# A Nanobody on the Active-Site Face of Thioredoxin

The binder covers a patch of the target built mostly from loops. W31 and C32 sit at one side, next to H34. The strip Q73, G74, V75 and P76 runs through the middle, and A91, G92 and E93 lie at another edge. Around this largely uncharged ground are charged residues: E61, R65 and R68. The target is thioredoxin from Elusimicrobiota, a small redox protein whose active site carries a pair of cysteines.

Every structure and every binding effect described here is computed; nothing has been measured.

Target sequence: MDSKLTVTDASFETAFKKYEKAEMIEFFASWCQHCKQMAGLVNTLAKAYANRAAVLAVDVETSPRTARRFGVQGVPAFVFVKNGQIVKRMAGEFSEEELRRQLDALLK

The binder is a nanobody, numbered sequentially along the chain shown. Its long CDR3 does most of the work. In the starting model, A97, N108 and I110 lie against the target's W31, Y107 rests on G74 and G92, and P105 on A91 and G92. The backbones of R106, N108 and I110 hydrogen-bond to the backbones of E93, V75 and Q73. V33 in CDR1 also meets W31, K50 in CDR2 forms a salt bridge with E61, and the framework residue E44 forms one with R65.

Starting design: EVQLQASGGGLVQAGGSLRLSCAASGSTLPIVVMAWYRQSPGKERELVAKSVGTRTYYADSVKGRFTISNDAAKNTVDLQMNSLKPEDTAVYYCNAALDDSSPDPRYNKIVWGQGTQVTVSS

Here is the predicted structure of the unmutated complex.
């Protein structure tokens, strides 16, 4: 996967299992200005980690079941998964460098 | 700490009207989205009406019958429901997204109110 994959409640489980070894899951909403400000850097990370870690994206309004599954209480939020297990949760606006550190830790 | 209080539910005959109200308290954070959702037994929660800034959005099943409005004097978001049908029977939930721009982390916090039951009899 060499780009961010937007998934829905219907498509989430298939994508989650396919990339379960290493994933960053972004939770966002179309009205969220903080999420919009981060869109470029999230896409940059998806390309930089292509074939090493998947970047999934979930719209919390159109995919409320997935948002509830991961306990999302606000956007943007990021969940890091290694071998199917949640290893880190981050809520709020973060720098590209902060997200890179978490992705690198995920791949060790 | 923001709390949402939903009220105005009840029992009404088909063709009747109800007005739901959602009051926010406990914070001065800017509200960027206000929404009403509903959930019938055995079904998924669905969006009914949403207000984002000056724009409003309605589910197709309620267009022309329901109106979302802001009452700045009462600090409430209301849902006027007209021409009610038995299929409108559900628990109605209000929802808000707040702009939490405190130093860190910055994000939009999503808050739910407790539901209010609307029952429409034939």
């Amino acid at each position: 996967m060499d780009s961010k994959l937007t998934v829905t409640d219907a498509s989430f489980e298939t994508a989650f299992k396919k990339y379960e070894k290493a994933e960053m899951i972004e939770f966002f909403a179309s009205w969220c200005q903080h999420c919009k400000q981060m869109a470029g850097l999230v896409n940059t990370l998806a390309k930089a980690y292509a074939n090493r870690a998947a970047v999934l994206a979930v719209d919390v309004e159109t995919s409320p079941r997935t948002a509830r599954r991961f306990g999302v209480q606000g956007v943007p939020a990021f969940v890091f998964v290694k071998n199917g297990q949640i290893v880190k949760r981050m809520a709020g606006e973060f720098s590209e460098e902060e997200l890179r550190r978490q992705l690198d830790a995920l791949l060790k | 700490e923001v709390q949402l209080q939903a009220s105005g539910g009840g029992l009404v005959q088909a063709g009747g009207s109800l007005r739901l109200s959602c009051a926010a308290s406990g914070s001065t954070l800017p509200i960027v989205v206000m929404a009403w959702y509903r959930q019938s037994p055995g079904k998924e929660r669905e969006l009914v009406a949403k207000s984002v800034g000056t724009r409003t959005y309605y589910a197709d099943s309620v267009k022309g019958r329901f109106t979302i409005s802001n009452d700045a004097a009462k600090n409430t978001v209301d849902l006027q429901m007209n021409s009610l049908k038995p299929e409108d029977t559900a628990v109605y939930y209000c929802n808000a997204a707040l702009d939490d721009s405190s130093p860190d982390p910055r994000y939009n916090k999503i808050v739910w109110g407790q539901g209010t039951q609307v029952t429409v009899s034939s």

## Trial 1: S101G

Problem: If you tried S101G, in CDR3 of the binder, what outcome for binding would you anticipate?

Solution: A decline, and a large one by prediction, so the starting design remains the best design so far. S101 makes only faint contact with the target's H34, and the model does not settle on a reliable placement for G101. Glycine removes the small polar side chain and probably leaves the loop more flexible, but so light a contact does not explain so large a drop.

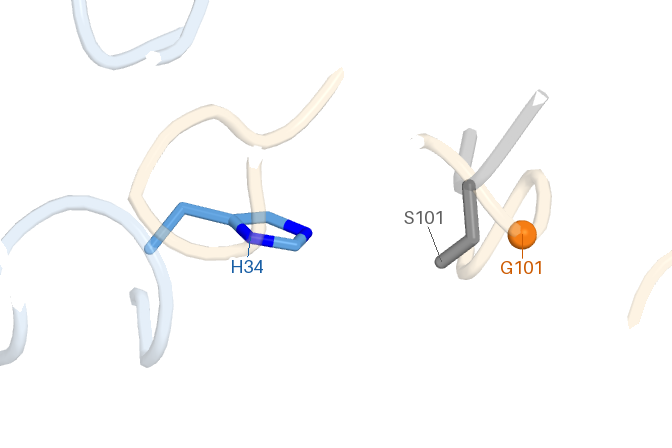
S101G near target residue H34, with the old side chain in gray, the new one in orange and the target in blue, the variant laid onto the earlier design's pose. These views use one predicted model apiece and draw its polar contacts as dashes; the discussion ignores those that don't recur across predictions.

## Trial 2: V52G and Y107P

Problem: Sort the pair V52G (CDR2) and Y107P (CDR3) into one of three bins: predicted stronger binder, weaker binder, or no change.

Solution: Weaker binder, by a wide margin in the prediction; the pair is dropped. V52 only grazes the target's W31, while Y107 lies against G74 and G92. Neither new residue gets a trustworthy position in the model. Proline takes away the aromatic ring at 107, which plausibly matters, but the two replacements arrive together and the blame cannot be divided.

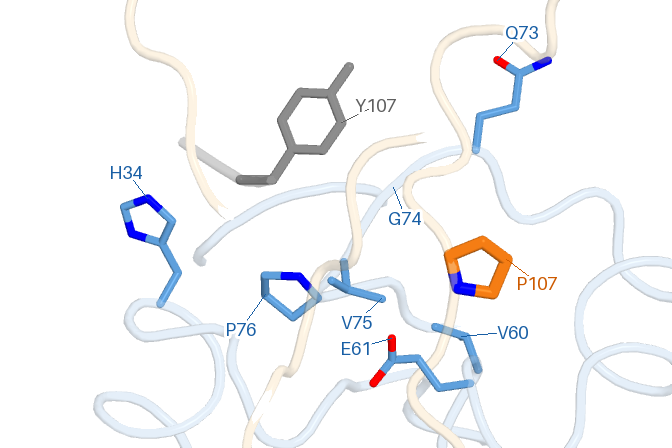
Y107P with target residues H34, V60, E61, Q73, G74, V75 and P76, the variant laid onto the earlier design's pose.

## Trial 3: Y107N

Problem: Does Y107N, in CDR3, reduce predicted binding to the target?

Solution: Yes, it reduces it greatly, and the starting design stays in place. Here position 107 changes alone. Y107 covers the target's G74 and G92 with a broad aromatic ring; N107 offers a short polar side chain, and its placement is too uncertain to read contacts from. The likely reason for the decline is the loss of that ring over a surface with little side chain of its own.

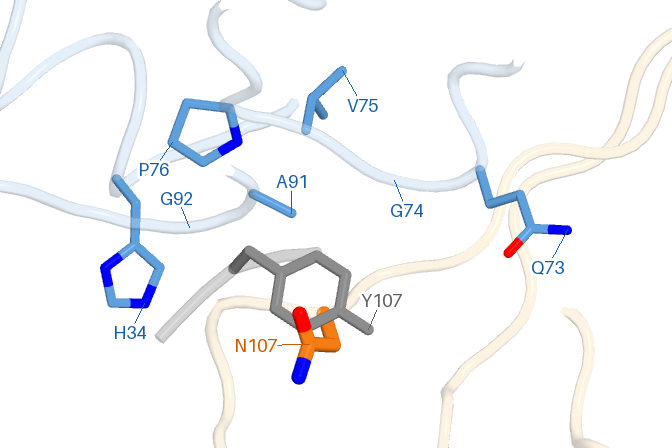
Y107N with target residues H34, Q73, G74, V75, P76, A91 and G92.

## Trial 4: V33I

Problem: True or false: V33I, in CDR1, is predicted to strengthen binding to the target.

Solution: False; predicted binding gets much weaker, and V33 is kept. V33 sits against the target's W31. Isoleucine is just as greasy and only slightly larger, yet the model finds no dependable arrangement for it. Perhaps the extra bulk is poorly tolerated beside W31, though that is an inference from size alone.

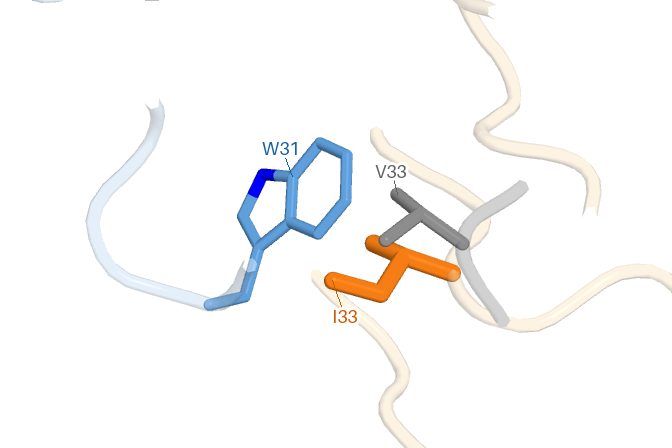
V33I beside target residue W31.

## Trial 5: V33P and K109S

Problem: Is the variant carrying V33P (CDR1) and K109S (CDR3) predicted to strengthen or weaken binding to the target?

Solution: Predicted to weaken it, again by a large amount, so the best design so far does not change. V33 meets the target's W31, and K109 lightly touches Q73 and G74. The modelled positions of P33 and S109 are both unreliable. Proline restricts the backbone and serine gives up a positive charge; either could contribute, and this trial cannot tell them apart.

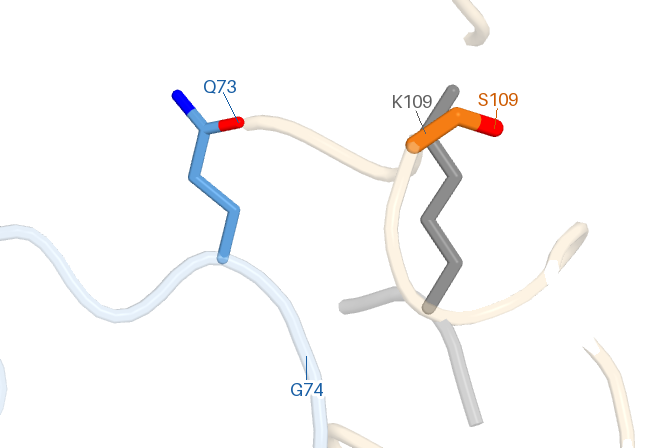
K109S with target residues Q73 and G74, the variant laid onto the earlier design's pose.

## Trial 6: K50H and I110H

Problem: What is the expected binding outcome of K50H (CDR2) together with I110H (CDR3)?

Solution: Probably much diminished binding, and neither replacement is carried forward. K50 forms a salt bridge with the target's E61. I110 lies against W31, G74 and V75, and its backbone bonds to that of Q73. The model is unsure where either histidine goes. Histidine is a less dependable positive charge than lysine and more polar than isoleucine, so both sites may suffer, in shares this trial leaves unknown.

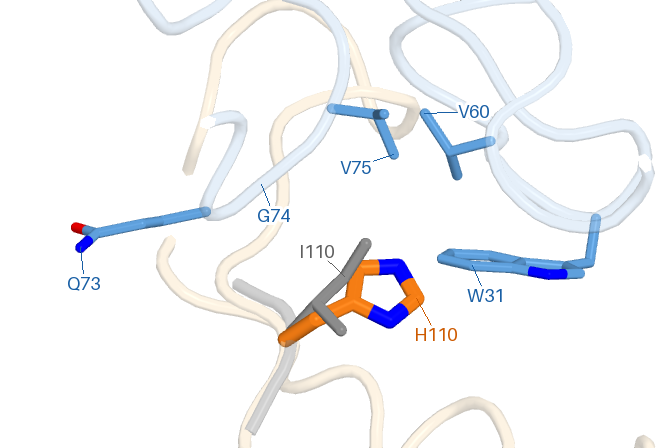
I110H with target residues W31, V60, Q73, G74 and V75, the variant laid onto the earlier design's pose.

## Trial 7: I110Y

Problem: If you tried I110Y in the binder's CDR3, what outcome for binding would you anticipate?

Solution: A decline, predicted to be large; I110 stays. This time the position is tested alone. The isoleucine fills a greasy spot between the target's W31, G74 and V75. Tyrosine brings a larger ring with a polar hydroxyl, and no convincing placement emerges for it. The added size and polarity probably suit this spot less well.

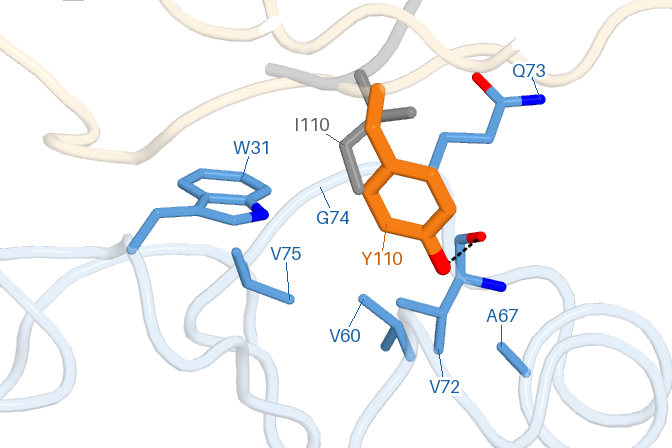
I110Y with target residues W31, V60, A67, V72, Q73, G74 and V75.

## Trial 8: Y107G

Problem: Sort Y107G, in CDR3, into one of three bins: predicted stronger binder, weaker binder, or no change.

Solution: Weaker binder, with a large predicted loss, so Y107 is retained. Glycine has no side chain to lay over the target's G74 and G92, and the model cannot place this stretch with assurance. As with asparagine at the same position, the missing aromatic surface is the simplest inference.

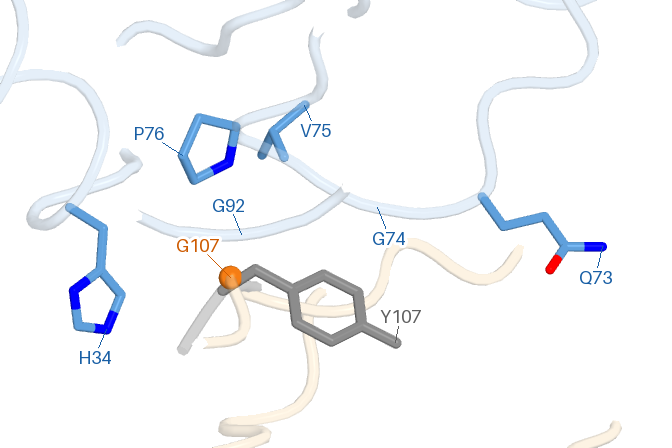
Y107G with target residues H34, Q73, G74, V75, P76 and G92.

## Trial 9: V32A and V52S

Problem: Does the combination of V32A (CDR1) and V52S (CDR2) reduce predicted binding to the target?

Solution: Yes, it reduces it sharply, and the best design so far is unchanged. The contacts offer little explanation: V32 has no lasting contact with the target in the starting model, and V52 only brushes W31. Neither A32 nor S52 is positioned reliably. Both replacements trim greasy surface, but which one matters, and why, remains open.

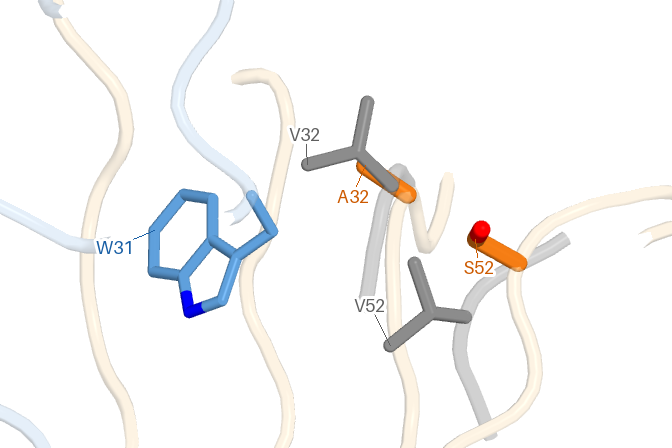
V32A and V52S with target residue W31.

## Trial 10: S101V and Y107L

Problem: True or false: S101V and Y107L, both in CDR3, together are predicted to strengthen binding to the target.

Solution: False; predicted binding gets far weaker, and both replacements are set aside. S101 sits lightly by the target's H34, and Y107 covers G74 and G92. Leucine keeps the greasy character at 107 but not the flat ring, which hints that greasiness alone is not enough there. The hint is weak, because S101V comes along with it and neither new side chain has a dependable position.

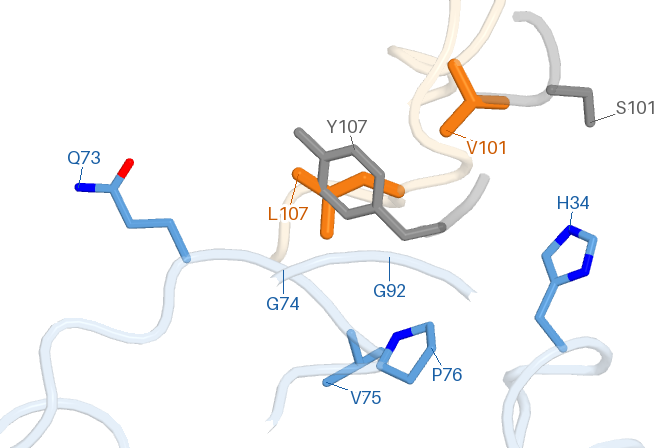
S101V and Y107L with target residues H34, Q73, G74, V75, P76 and G92.

## Trial 11: K109S

Problem: Is the K109S variant, changed in CDR3, predicted to strengthen or weaken binding to the target?

Solution: Predicted to weaken it, by a large amount, so K109 stays. This replacement appeared earlier beside V33P; alone, it is already enough for a steep predicted loss. K109 only skims the target's Q73 and G74, so its contacts do not account for the size of the effect. What serine clearly gives up is length and positive charge.

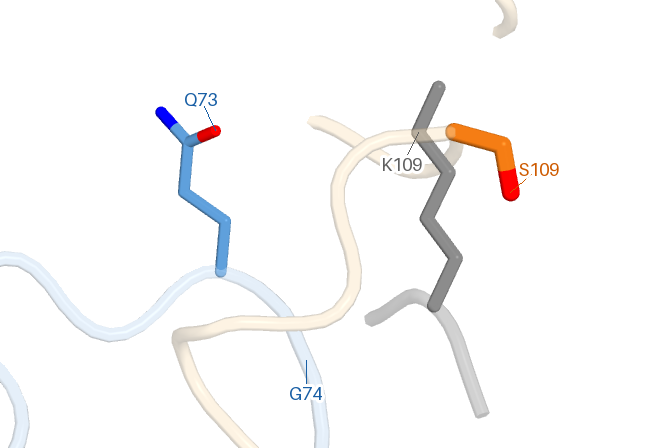
K109S alone, with target residues Q73 and G74, the variant laid onto the earlier design's pose.

## Trial 12: K109E

Problem: What is the expected binding outcome of K109E, in CDR3?

Solution: Probably much diminished binding; lysine is kept once more. Glutamate restores some length but reverses the charge, and the model gives it no settled place near the target's Q73 and G74. Taken with the serine result, this suggests that the positive charge is useful, although no charged partner on the target appears among K109's contacts.

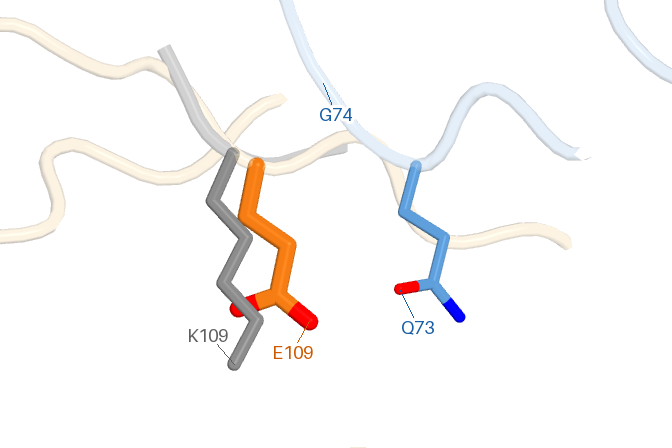
K109E with target residues Q73 and G74.

## Trial 13: I110Q

Problem: If you tried I110Q in CDR3, what outcome for binding would you anticipate?

Solution: A decline, large in the prediction, and the starting design is still the one to beat. I110 nestles against the target's W31, G74 and V75. Glutamine is similar in length but polar, and its modelled position cannot be trusted. Putting a polar group where a greasy one sat is the likely cost.

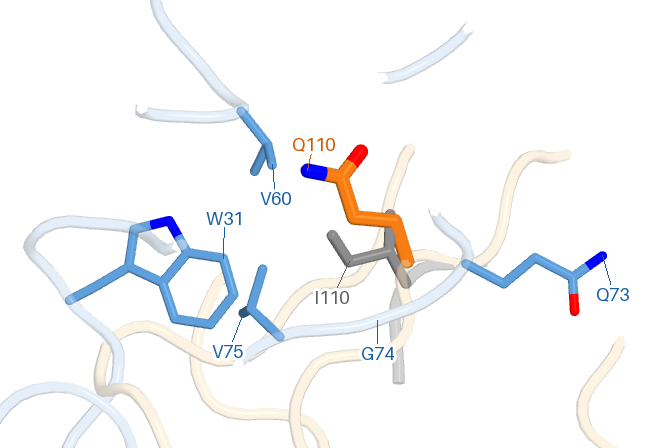
I110Q with target residues W31, V60, Q73, G74 and V75, the variant laid onto the earlier design's pose.

## Trial 14: Y107W and I110L

Problem: Sort the pair Y107W and I110L, both in CDR3, into one of three bins: predicted stronger binder, weaker binder, or no change.

Solution: Stronger binder, a plain predicted improvement, and the pair becomes the best design so far. W107 reaches Q73 and A91 as well as the G74 and G92 that tyrosine covered, and its backbone hydrogen-bonds to the target's H34. L110 keeps W31, G74 and the backbone bond to Q73, adds side-chain contact with Q73, and gives up V75. R106 now also touches H34. Both replacements preserve the character of their sites, one aromatic and one greasy; the trial does not show which helps more.

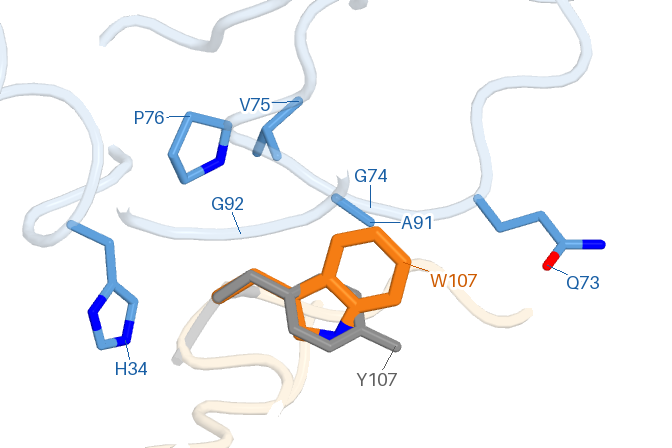
Y107W with target residues H34, Q73, G74, V75, P76, A91 and G92.

## Trial 15: P105A

Problem: Does P105A, in CDR3, reduce predicted binding to the target?

Solution: No, it is predicted to increase it, plainly, and A105 joins W107 and L110 in the best design so far. The alanine itself does little, lightly touching the target's A91, G92 and E93. The notable gain is next door, where R106 forms a salt bridge with E93. There are losses too: R106 leaves H34, and W107 gives up its backbone bond to H34 and its contact with G92. A plausible reading is that alanine, less rigid than proline, lets R106 meet its opposite charge.

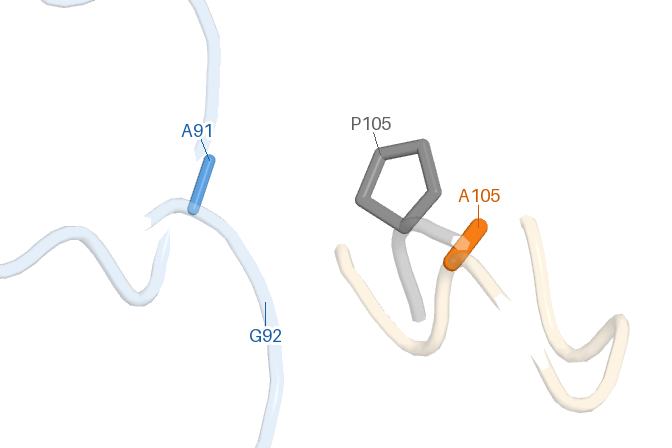
P105A with target residues A91 and G92.

## Trial 16: V32W and N108L

Problem: True or false: V32W (CDR1) and N108L (CDR3) together are predicted to strengthen binding to the target.

Solution: False; predicted binding gets much weaker, and the design with A105 is kept. Yet the contacts look healthy. In the current best, V32 lies against the target's W31; W32 instead hydrogen-bonds through its side chain to the backbone of W31. L108 keeps the backbone bond to V75 and the contact with W31, and adds C32 and H34. The contacts do not explain the drop, and the two replacements cannot be separated.

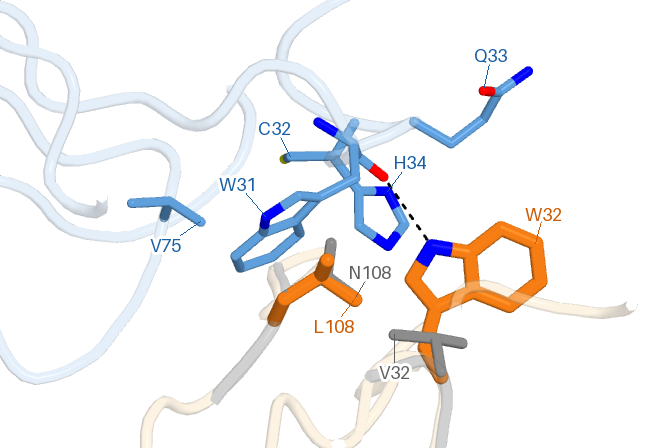
V32W and N108L with target residues W31, C32, Q33, H34 and V75.

## Trial 17: N108Y and L110Y

Problem: Is the variant carrying N108Y and L110Y, both in CDR3, predicted to strengthen or weaken binding to the target?

Solution: Predicted to weaken it, plainly though not drastically, so N108 and L110 stay. Y108 adds contact with the target's C32, H34 and V75, and Y110 adds V60, with both backbone bonds intact. R106 also touches H34, and W107 regains G92. Against this, D99 loses its hydrogen bond to H34. That loss may contribute, but it is the only one seen, and the pair cannot be split.

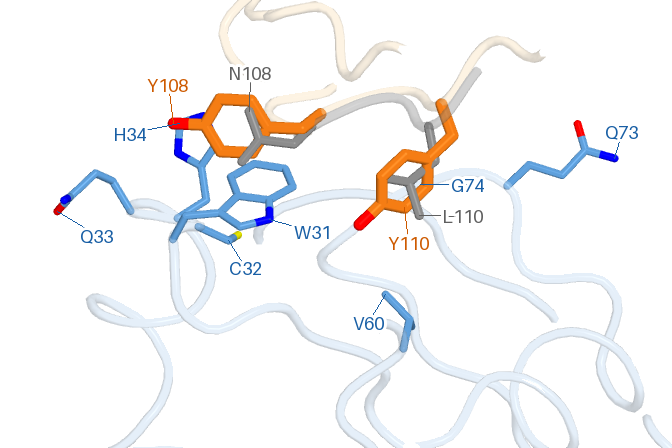
N108Y and L110Y with target residues W31, C32, Q33, H34, V60, Q73 and G74.

## The Best Design Overall

The best design overall is the one reached with P105A. It carries three replacements relative to the start, P105A, Y107W and I110L, and its predicted binding is far better than the starting design's. Confidence in the modelled interface is moderate.

Final design: EVQLQASGGGLVQAGGSLRLSCAASGSTLPIVVMAWYRQSPGKERELVAKSVGTRTYYADSVKGRFTISNDAAKNTVDLQMNSLKPEDTAVYYCNAALDDSSPDARWNKLVWGQGTQVTVSS

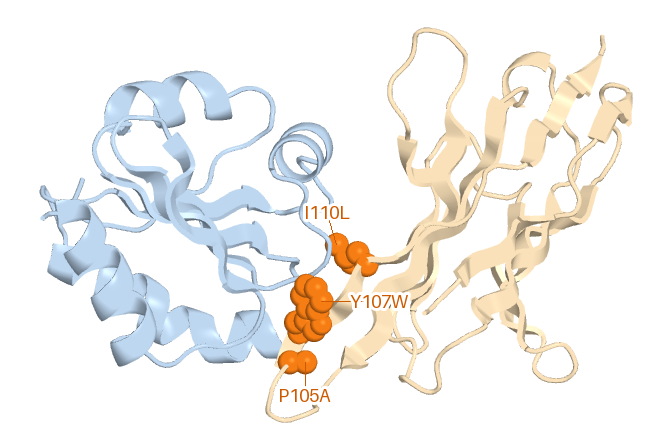
The whole final complex, with the target in pale blue, the binder in pale orange, and the side chains that differ from the start as orange spheres.

## What This Target Wants from a Binder

The predictions favor a CDR3 that lays aromatic and greasy side chains along the target's W31 and its Q73 to V75 strip, with charges kept to the edges.

Position 107 favors a large aromatic. Tyrosine serves, and tryptophan appears in the improved pair, while asparagine and glycine each fail alone in the predictions; proline and leucine fail too, but in company. Position 110 favors a branched greasy side chain, isoleucine or leucine. Glutamine and tyrosine are each predicted to be costly there alone, and histidine and a second tyrosine trial also fare badly, though in pairs.

Valine is the safe choice at 33, since even isoleucine is predicted to hurt. Lysine is favored at 109, where both serine and glutamate do badly, for reasons the contacts leave unclear. Alanine is favored over proline at 105, where R106 can then pair with the target's E93. K50, opposite E61, looks worth keeping, although its only test is tied to a change at 110. S101 is also best left alone: glycine there is predicted to be costly despite the faint contact.

Positions 32, 52 and 108 are less certain, because every replacement there comes with another. The last two trials add a caution: larger side chains at 108 gain contacts with the target, yet both variants carrying them are predicted to bind less well. More contact is not, by itself, a better interface.